Target, a bacterial ferredoxin family protein: MTARKVPRERIPWHPSVEIAKCTGCRVCYEFCQHGVYEWDETAGRPVVARPLNCLVGCSGCQPRCPAGAVSFPDVAEIAALIREIRRELTEGDQAANSRPNRRA

Starting nanobody, numbered sequentially along its chain: QVQLQESGGGLVEAGGSLRLSCLGSGLTSSPIWEGWFRQAPGKEREFVASIFSRDGTTNYADSVKGRFTISRDNAKNTVYLQMSSLKPEDTAVYYCAGVTRSYPVVWGQGTQVTVSS

Here is the predicted structure of the unmutated complex.
């Protein structure tokens, strides 16, 4: 029932902003309620300042970018990574609790 | 269903003025951001102007600063683009766009602006 919680810092889920496409509209910065972005007033561009604040699987800022400049990792790849990390943690627990075979 | 409808485009001489309108309908929540883009033939769509609904903060492309003004009438759910000192290079199809918390970016179908020399 209870799966090991995968540490957030091991999951590379956060937005990426293609600066060449970005128009400086501020939408991503104003939309995000998790403090992922800061606004660089000098460049007129968002900065992904706190990528770990992005909720894994959340991509709401992407379809709201009028310039199409915001992208996220492939969901299937992230899901596979999470499963692999969870498997490693489970195997580590089992190895730590294993004992040599007892003589029958 | 959310819809945006542009109007006010047309043919105008260089140095002239036009006001574009973008009427929103079917919104379940107020837009947090509204803006104008334009696309000339063979070119990529480019940003023109935007307005945040919360505080009225505006932003403009360098190419239109001082000539274009974006504004909003909340009672009519309409965004305006006042264009002045028009140049032939302003010729394009102008699209309005809106963002709410509920939907991806919504685009209008566009209105043609043609500036003759």
């Amino acid at each position: 029932m209870t799966a090991r919680k995968v540490p957030r810092e091991r999951i590379p889920w956060h937005p990426s902003v293609e600066i060449a496409k970005c128009t400086g509209c501020r939408v991503c910065y104003e939309f995000c309620q998790h403090g992922v972005y800061e606004w660089d007033e000098t460049a007129g561009r968002p900065v992904v300042a706190r990528p770990l604040n992005c909720l894994v699987g959340c991509s709401g800022c992407q379809p709201r970018c009028p310039a199409g400049a915001v992208s996220f990792p492939d969901v299937a790849e992230i899901a596979a990574l999470i499963r692999e990390i969870r498997r490693e943690l489970t195997e580590g627990d089992q190895a730590a609790n294993s004992r040599p075979n007892r003589r029958a | 269903q959310v819809q945006l409808q542009e109007s006010g485009g047309g043919l105008v001489e260089a140095g002239g003025s036009l006001r574009l309108s973008c009427l929103g309908s079917g919104l379940t929540s107020s837009p947090i951001w509204e803006g104008w883009f334009r696309q000339a033939p063979g070119k990529e769509r480019e940003f023109v102007a935007s307005i945040f609904s919360r505080d009225g903060t505006t932003n403009y492309a360098d190419s239109v600063k001082g000539r274009f003004t974006i504004s909003r009438d909340n009672a009519k759910n309409t965004v305006y683009l006042q264009m002045s000192s028009l140049k032939p290079e302003d010729t394009a199809v102008y699209y309005c766009a809106g963002v709410t918390r509920s939907y991806p970016v919504v685009w209008g179908q566009g209105t043609q602006v043609t500036v003759s020399s």

All structures and binding outcomes described here were computed rather than measured.

## R101D

In the binder's CDR3, R101 lay against target F31 and hydrogen-bonded to its backbone, while its own backbone bonded to target R64. The R101D variant was predicted to bind worse than the starting design, which remained the reference (the best design so far). No reliable pose emerged, but a short, acidic aspartate probably could not reproduce arginine's contacts with F31.

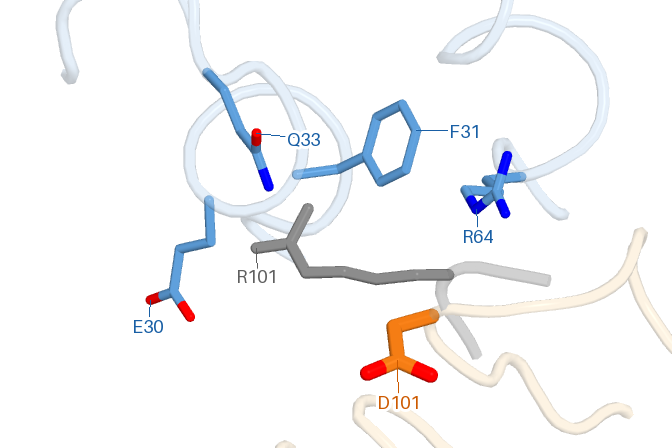
R101D beside target E30, F31, Q33 and R64, with the old side chain gray, the new one orange and target residues blue. Dashes in these pictures mark polar contacts in a single prediction; the description keeps to bonds found in a majority of the models.

## F52L

The binder's F52, in CDR2, rested on target R26 and E30. With F52L, predicted affinity improved, and this variant became the reference. Leucine kept only the E30 contact, while binder Y103 gained a backbone hydrogen bond to target R64. A smaller nonpolar side chain may have let the binder settle more favorably.

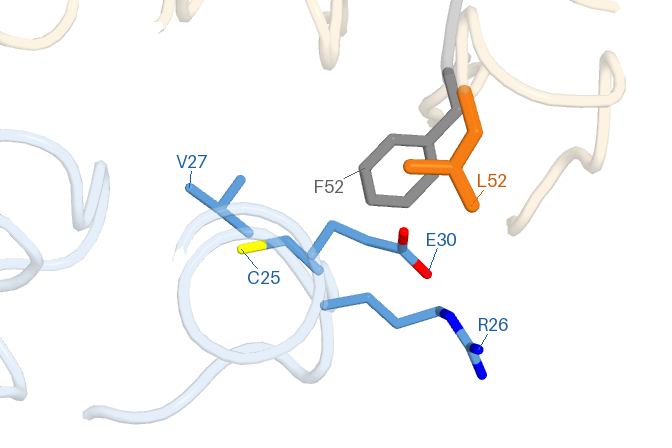
F52L with target C25, R26, V27 and E30.

## R101F

In the new reference, binder R101 touched target F31 and Q33 and hydrogen-bonded to the backbones of E30 and F31. When R101F was made, predicted binding went down. Phenylalanine preserved the F31 packing and the position's backbone bond to target R64, but lost the rest. Together with R101D, this suggested a need for both reach and hydrogen-bond donors.

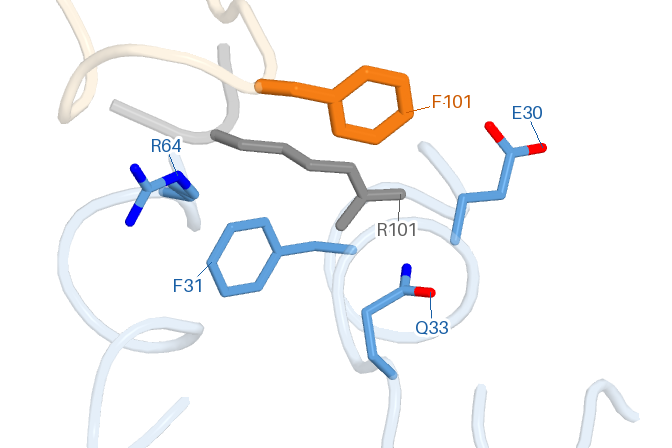
R101F with target E30, F31, Q33 and R64.

## V105Y

The binder's V105, in CDR3, sat against target R64 and P66 and shared a backbone-to-backbone hydrogen bond with P63. V105Y greatly weakened predicted affinity. The variant could not be placed with confidence, perhaps because the tyrosine ring was too bulky for a spot where the two backbones met.

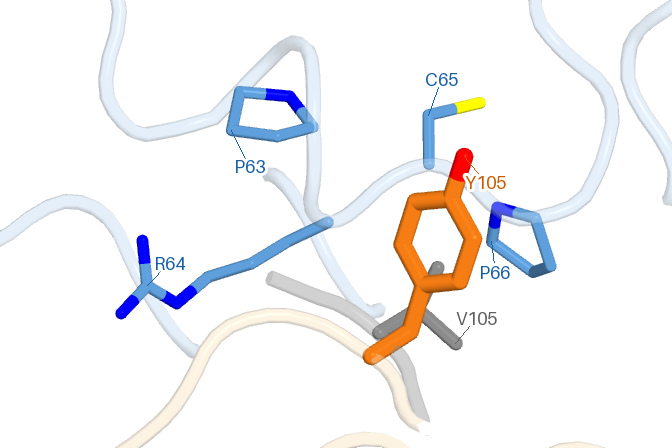
V105Y with target P63, R64, C65 and P66.

## T100Y

T100, also in the binder's CDR3, contacted target R64 through a backbone hydrogen bond. The T100Y variant was predicted to bind worse than the reference. Its pose was uncertain, so contacts offered no explanation, although a large ring might have disturbed the loop's shape.

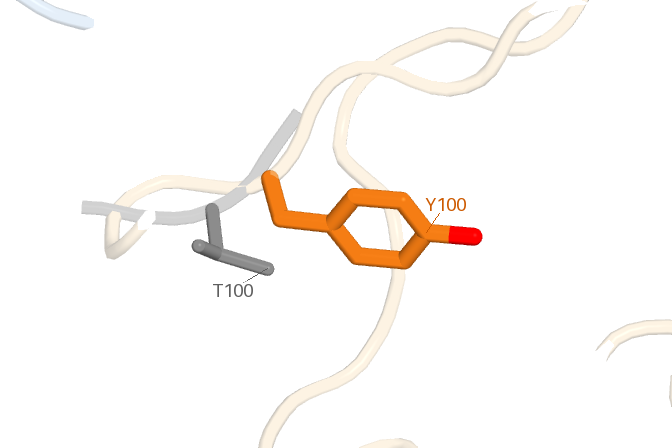
T100Y, with no target residue near enough to draw.

## V99R

The binder's V99, in CDR3, nestled against target V27 and R64. With V99R, predicted affinity fell far below that of the reference. No dependable pose was found. Arginine would probably have crowded this site and brought a positive charge close to that of R64.

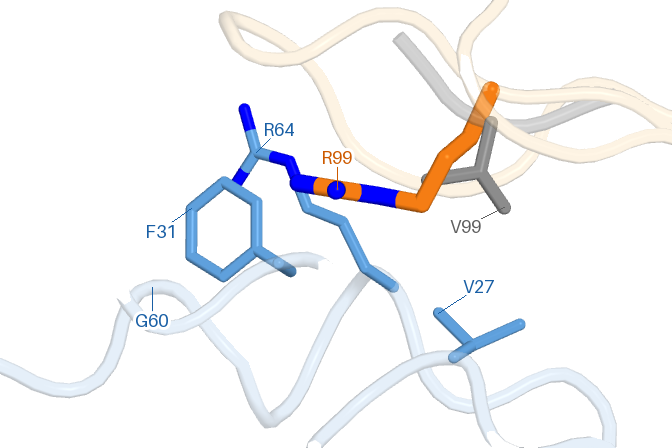
V99R laid onto the reference pose, with target V27, F31, G60 and R64.

## W33G

In CDR1, binder W33 hydrogen-bonded to the backbone of target C25 and pressed against C25, V27 and P66. When W33G was made, predicted binding dropped steeply. The variant had no convincing pose, plausibly because removing the indole took away both a broad packing surface and a hydrogen-bond donor.

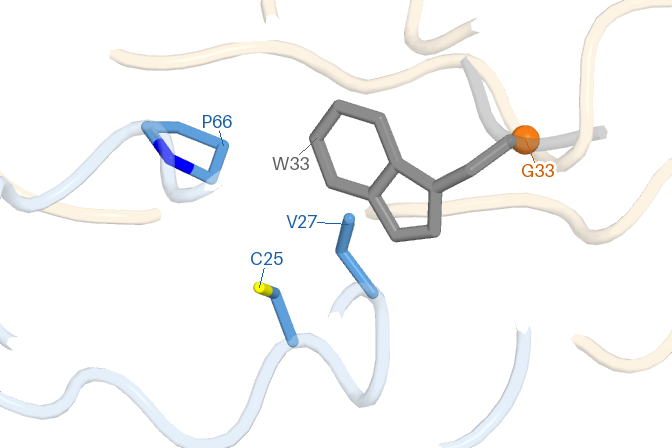
W33G laid onto the reference pose, with target C25, V27 and P66.

## P31L

The binder's P31, in CDR1, had no consistent contact with the target. P31L improved predicted affinity and joined F52L in the reference. Leucine made no steady contact either, but packing against target C25 passed from binder W33 to framework residue F37. The benefit was probably indirect, perhaps from freeing a backbone that proline had constrained.

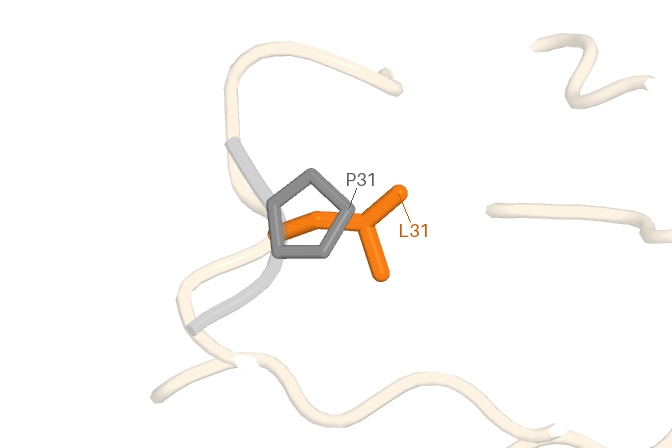
P31L, with no target residue near enough to draw.

## I32S

Next along CDR1, binder I32 leaned on target F31. The I32S variant was predicted to bind far worse. The pose shifted, and serine only grazed target C25. Binder W33 now lay against target T23, C25 and P66 but lost its hydrogen bond and its V27 contact, while binder F37 left C25. The nonpolar contact with F31 had probably helped hold the binder in register.

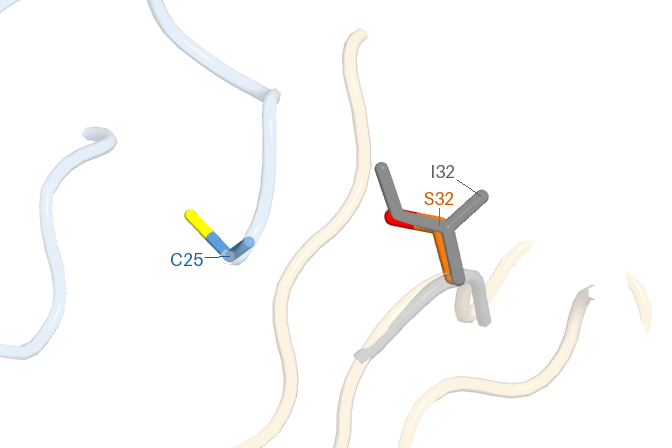
I32S near target C25, with the reference binder laid onto the new pose.

## L52E

The binder's L52, in CDR2, touched target E30. With L52E, predicted affinity diminished sharply. No trustworthy pose was available, but repulsion between the two glutamates was a likely cause, since leucine and phenylalanine had both met E30 without carrying a charge.

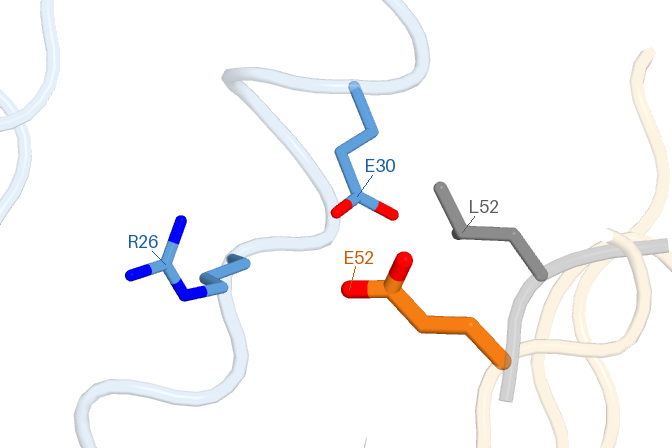
L52E with target R26 and E30.

## W33Y

In the current reference, binder W33 covered target V27 and hydrogen-bonded to the C25 backbone. When W33Y was made, predicted binding went far down. Tyrosine kept both interactions, so the contacts did not explain the loss. Taken with W33G, the result suggested that tryptophan's particular size and shape mattered.

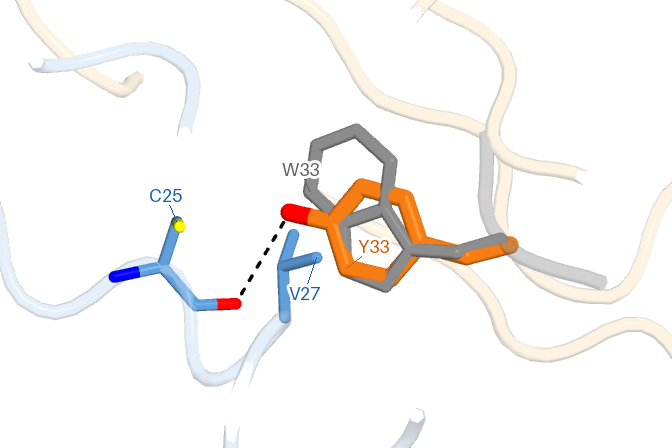
W33Y with target C25 and V27.

## I32V

Binder I32 lay against target F31, and valine would shorten it by one carbon. I32V severely weakened predicted affinity. No reliable pose emerged. Since both serine and the still nonpolar valine fared poorly, isoleucine's full length may have been needed to reach F31.

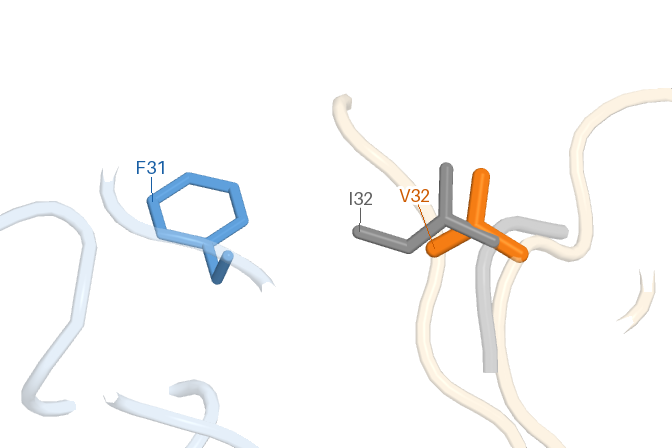
I32V with target F31.

## V105I

Binder V105 still rested on target R64 and P66, with its backbone bonded to that of P63. The V105I variant was predicted to bind better, making P31L+F52L+V105I the reference. The contact partners were unchanged and did not account for the gain. One extra carbon may have filled the space more snugly without tyrosine's bulk.

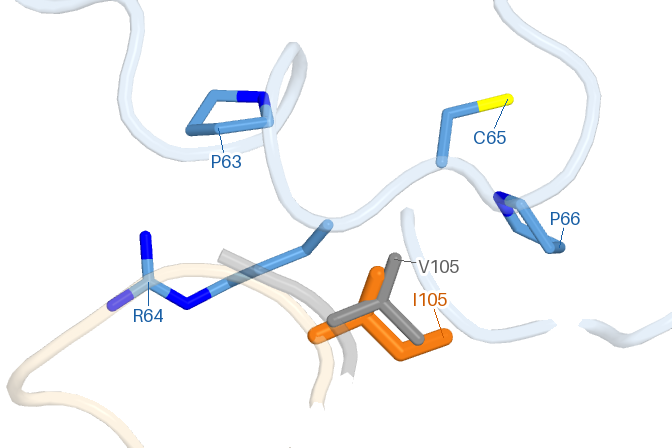
V105I with target P63, R64, C65 and P66.

## I105Y

The binder's new I105 held those same contacts with target P63, R64 and P66. With I105Y, predicted affinity fell far short of the reference. As with V105Y, the pose was unresolved, reinforcing the inference that this site suited a branched aliphatic side chain better than a large ring.

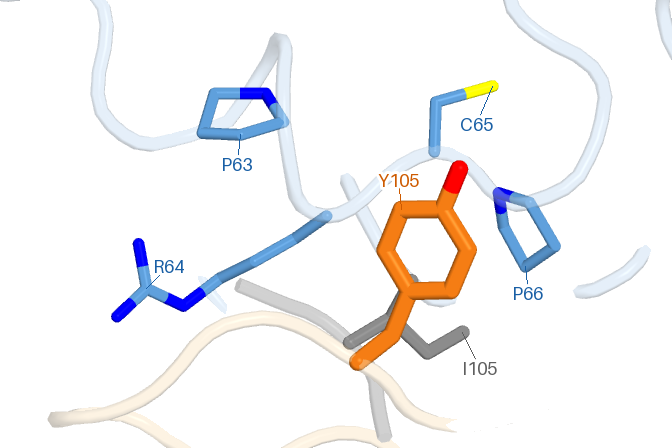
I105Y with target P63, R64, C65 and P66.

## Y103H

In CDR3, binder Y103 used its backbone to hydrogen-bond to target R64. When Y103H was made, predicted binding stayed about the same, and the reference kept tyrosine. Histidine preserved the bond, probably because it depended little on which ring the residue carried.

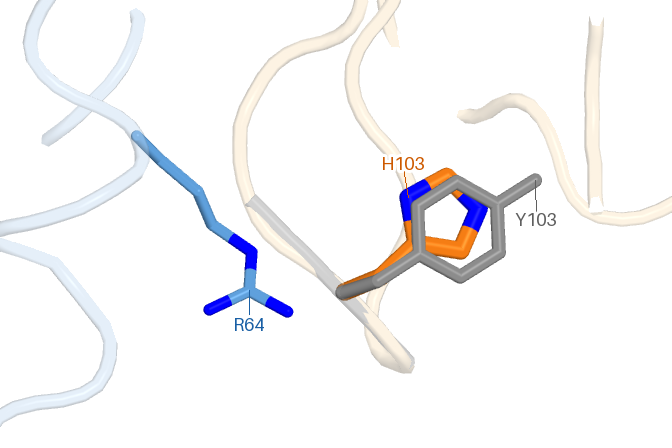
Y103H with target R64.

## T100I

Binder T100 likewise met target R64 through its backbone. T100I greatly weakened predicted affinity. The hydrogen bond survived, leaving the loss unexplained by contacts. Because tyrosine had also been unfavorable here, threonine's small size or the placement of its hydroxyl may have supported the CDR3 conformation.

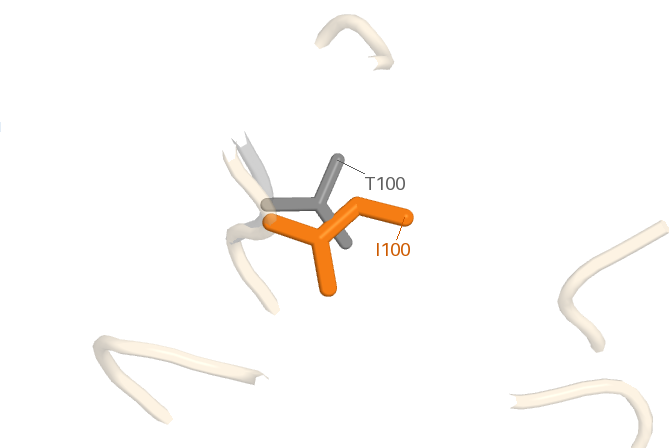
T100I, with no target residue near enough to draw.

## N59I

The binder's N59, in CDR2, both touched target R26 and hydrogen-bonded to it. The N59I variant was predicted to bind much worse. Isoleucine stayed against R26 but lost the bond, suggesting that asparagine's polar amide supplied something that packing alone could not.

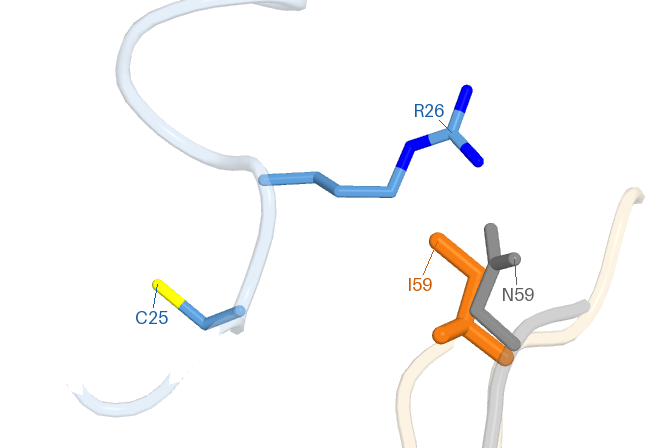
N59I with target C25 and R26.

## S102P

In CDR3, binder S102 only brushed target R64. With S102P, predicted affinity diminished relative to the reference. Proline made similarly faint contact, but binder I105 lost its backbone bond to target P63. Proline's restricted geometry may have pulled the rest of the loop out of alignment.

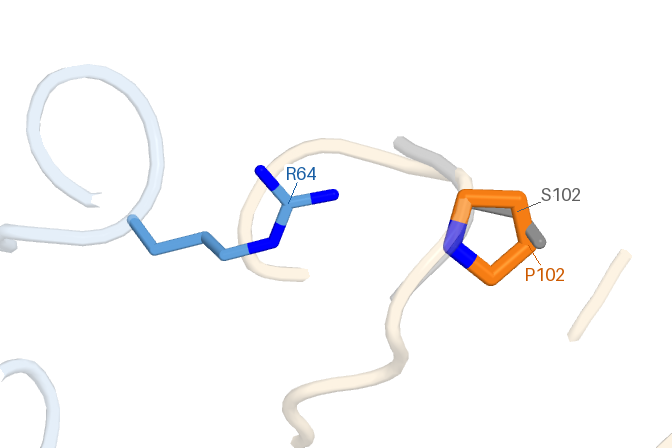
S102P with target R64.

## The final design and what the target favored

The best design was P31L+F52L+V105I. It was predicted to bind far better than the start, and its interface was modelled with moderate confidence.

Final sequence: QVQLQESGGGLVEAGGSLRLSCLGSGLTSSLIWEGWFRQAPGKEREFVASILSRDGTTNYADSVKGRFTISRDNAKNTVYLQMSSLKPEDTAVYYCAGVTRSYPIVWGQGTQVTVSS

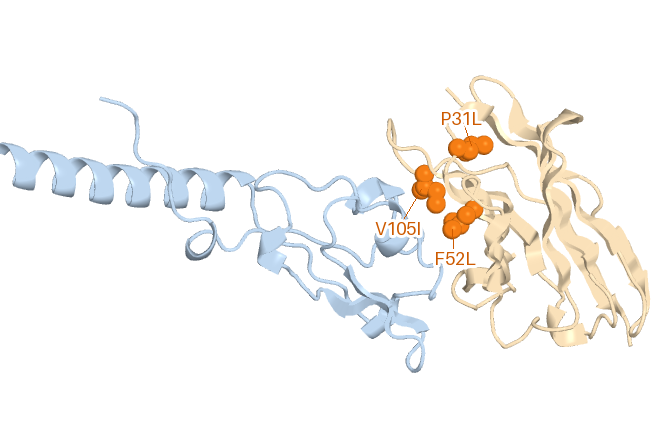
The final complex, with the target pale blue, the binder pale orange and the side chains changed by P31L+F52L+V105I as orange spheres.

The predictions favored closely fitted nonpolar side chains against target V27 and F31 and the stretch from P63 to P66. On the binder, that meant isoleucine at 32, tryptophan at 33, a compact valine at 99, and isoleucine over valine at 105. Binder P104 and framework residues F37, F47 and W107 added packing but were never varied. Leucine was the preferred residue tried at binder position 52, against target E30, and at binder position 31, which made no steady contact.

The favored polar contacts came from binder N59, bonding to target R26, and binder R101, reaching the backbone of target F31. The CDR3 backbone also bonded to target R64 from positions 100, 101 and 103, and to P63 from 105. A backbone contact did not guarantee a replaceable side chain: 103 tolerated histidine, whereas 100 did best as threonine.

The predictions argued against acidic residues at binder positions 52 and 101, arginine at 99, and the aromatic rings tried at 100, 101 and 105. They also disfavored shrinking 32 or 33, replacing the polar side chain at 59 or 100 with isoleucine, and putting proline at 102.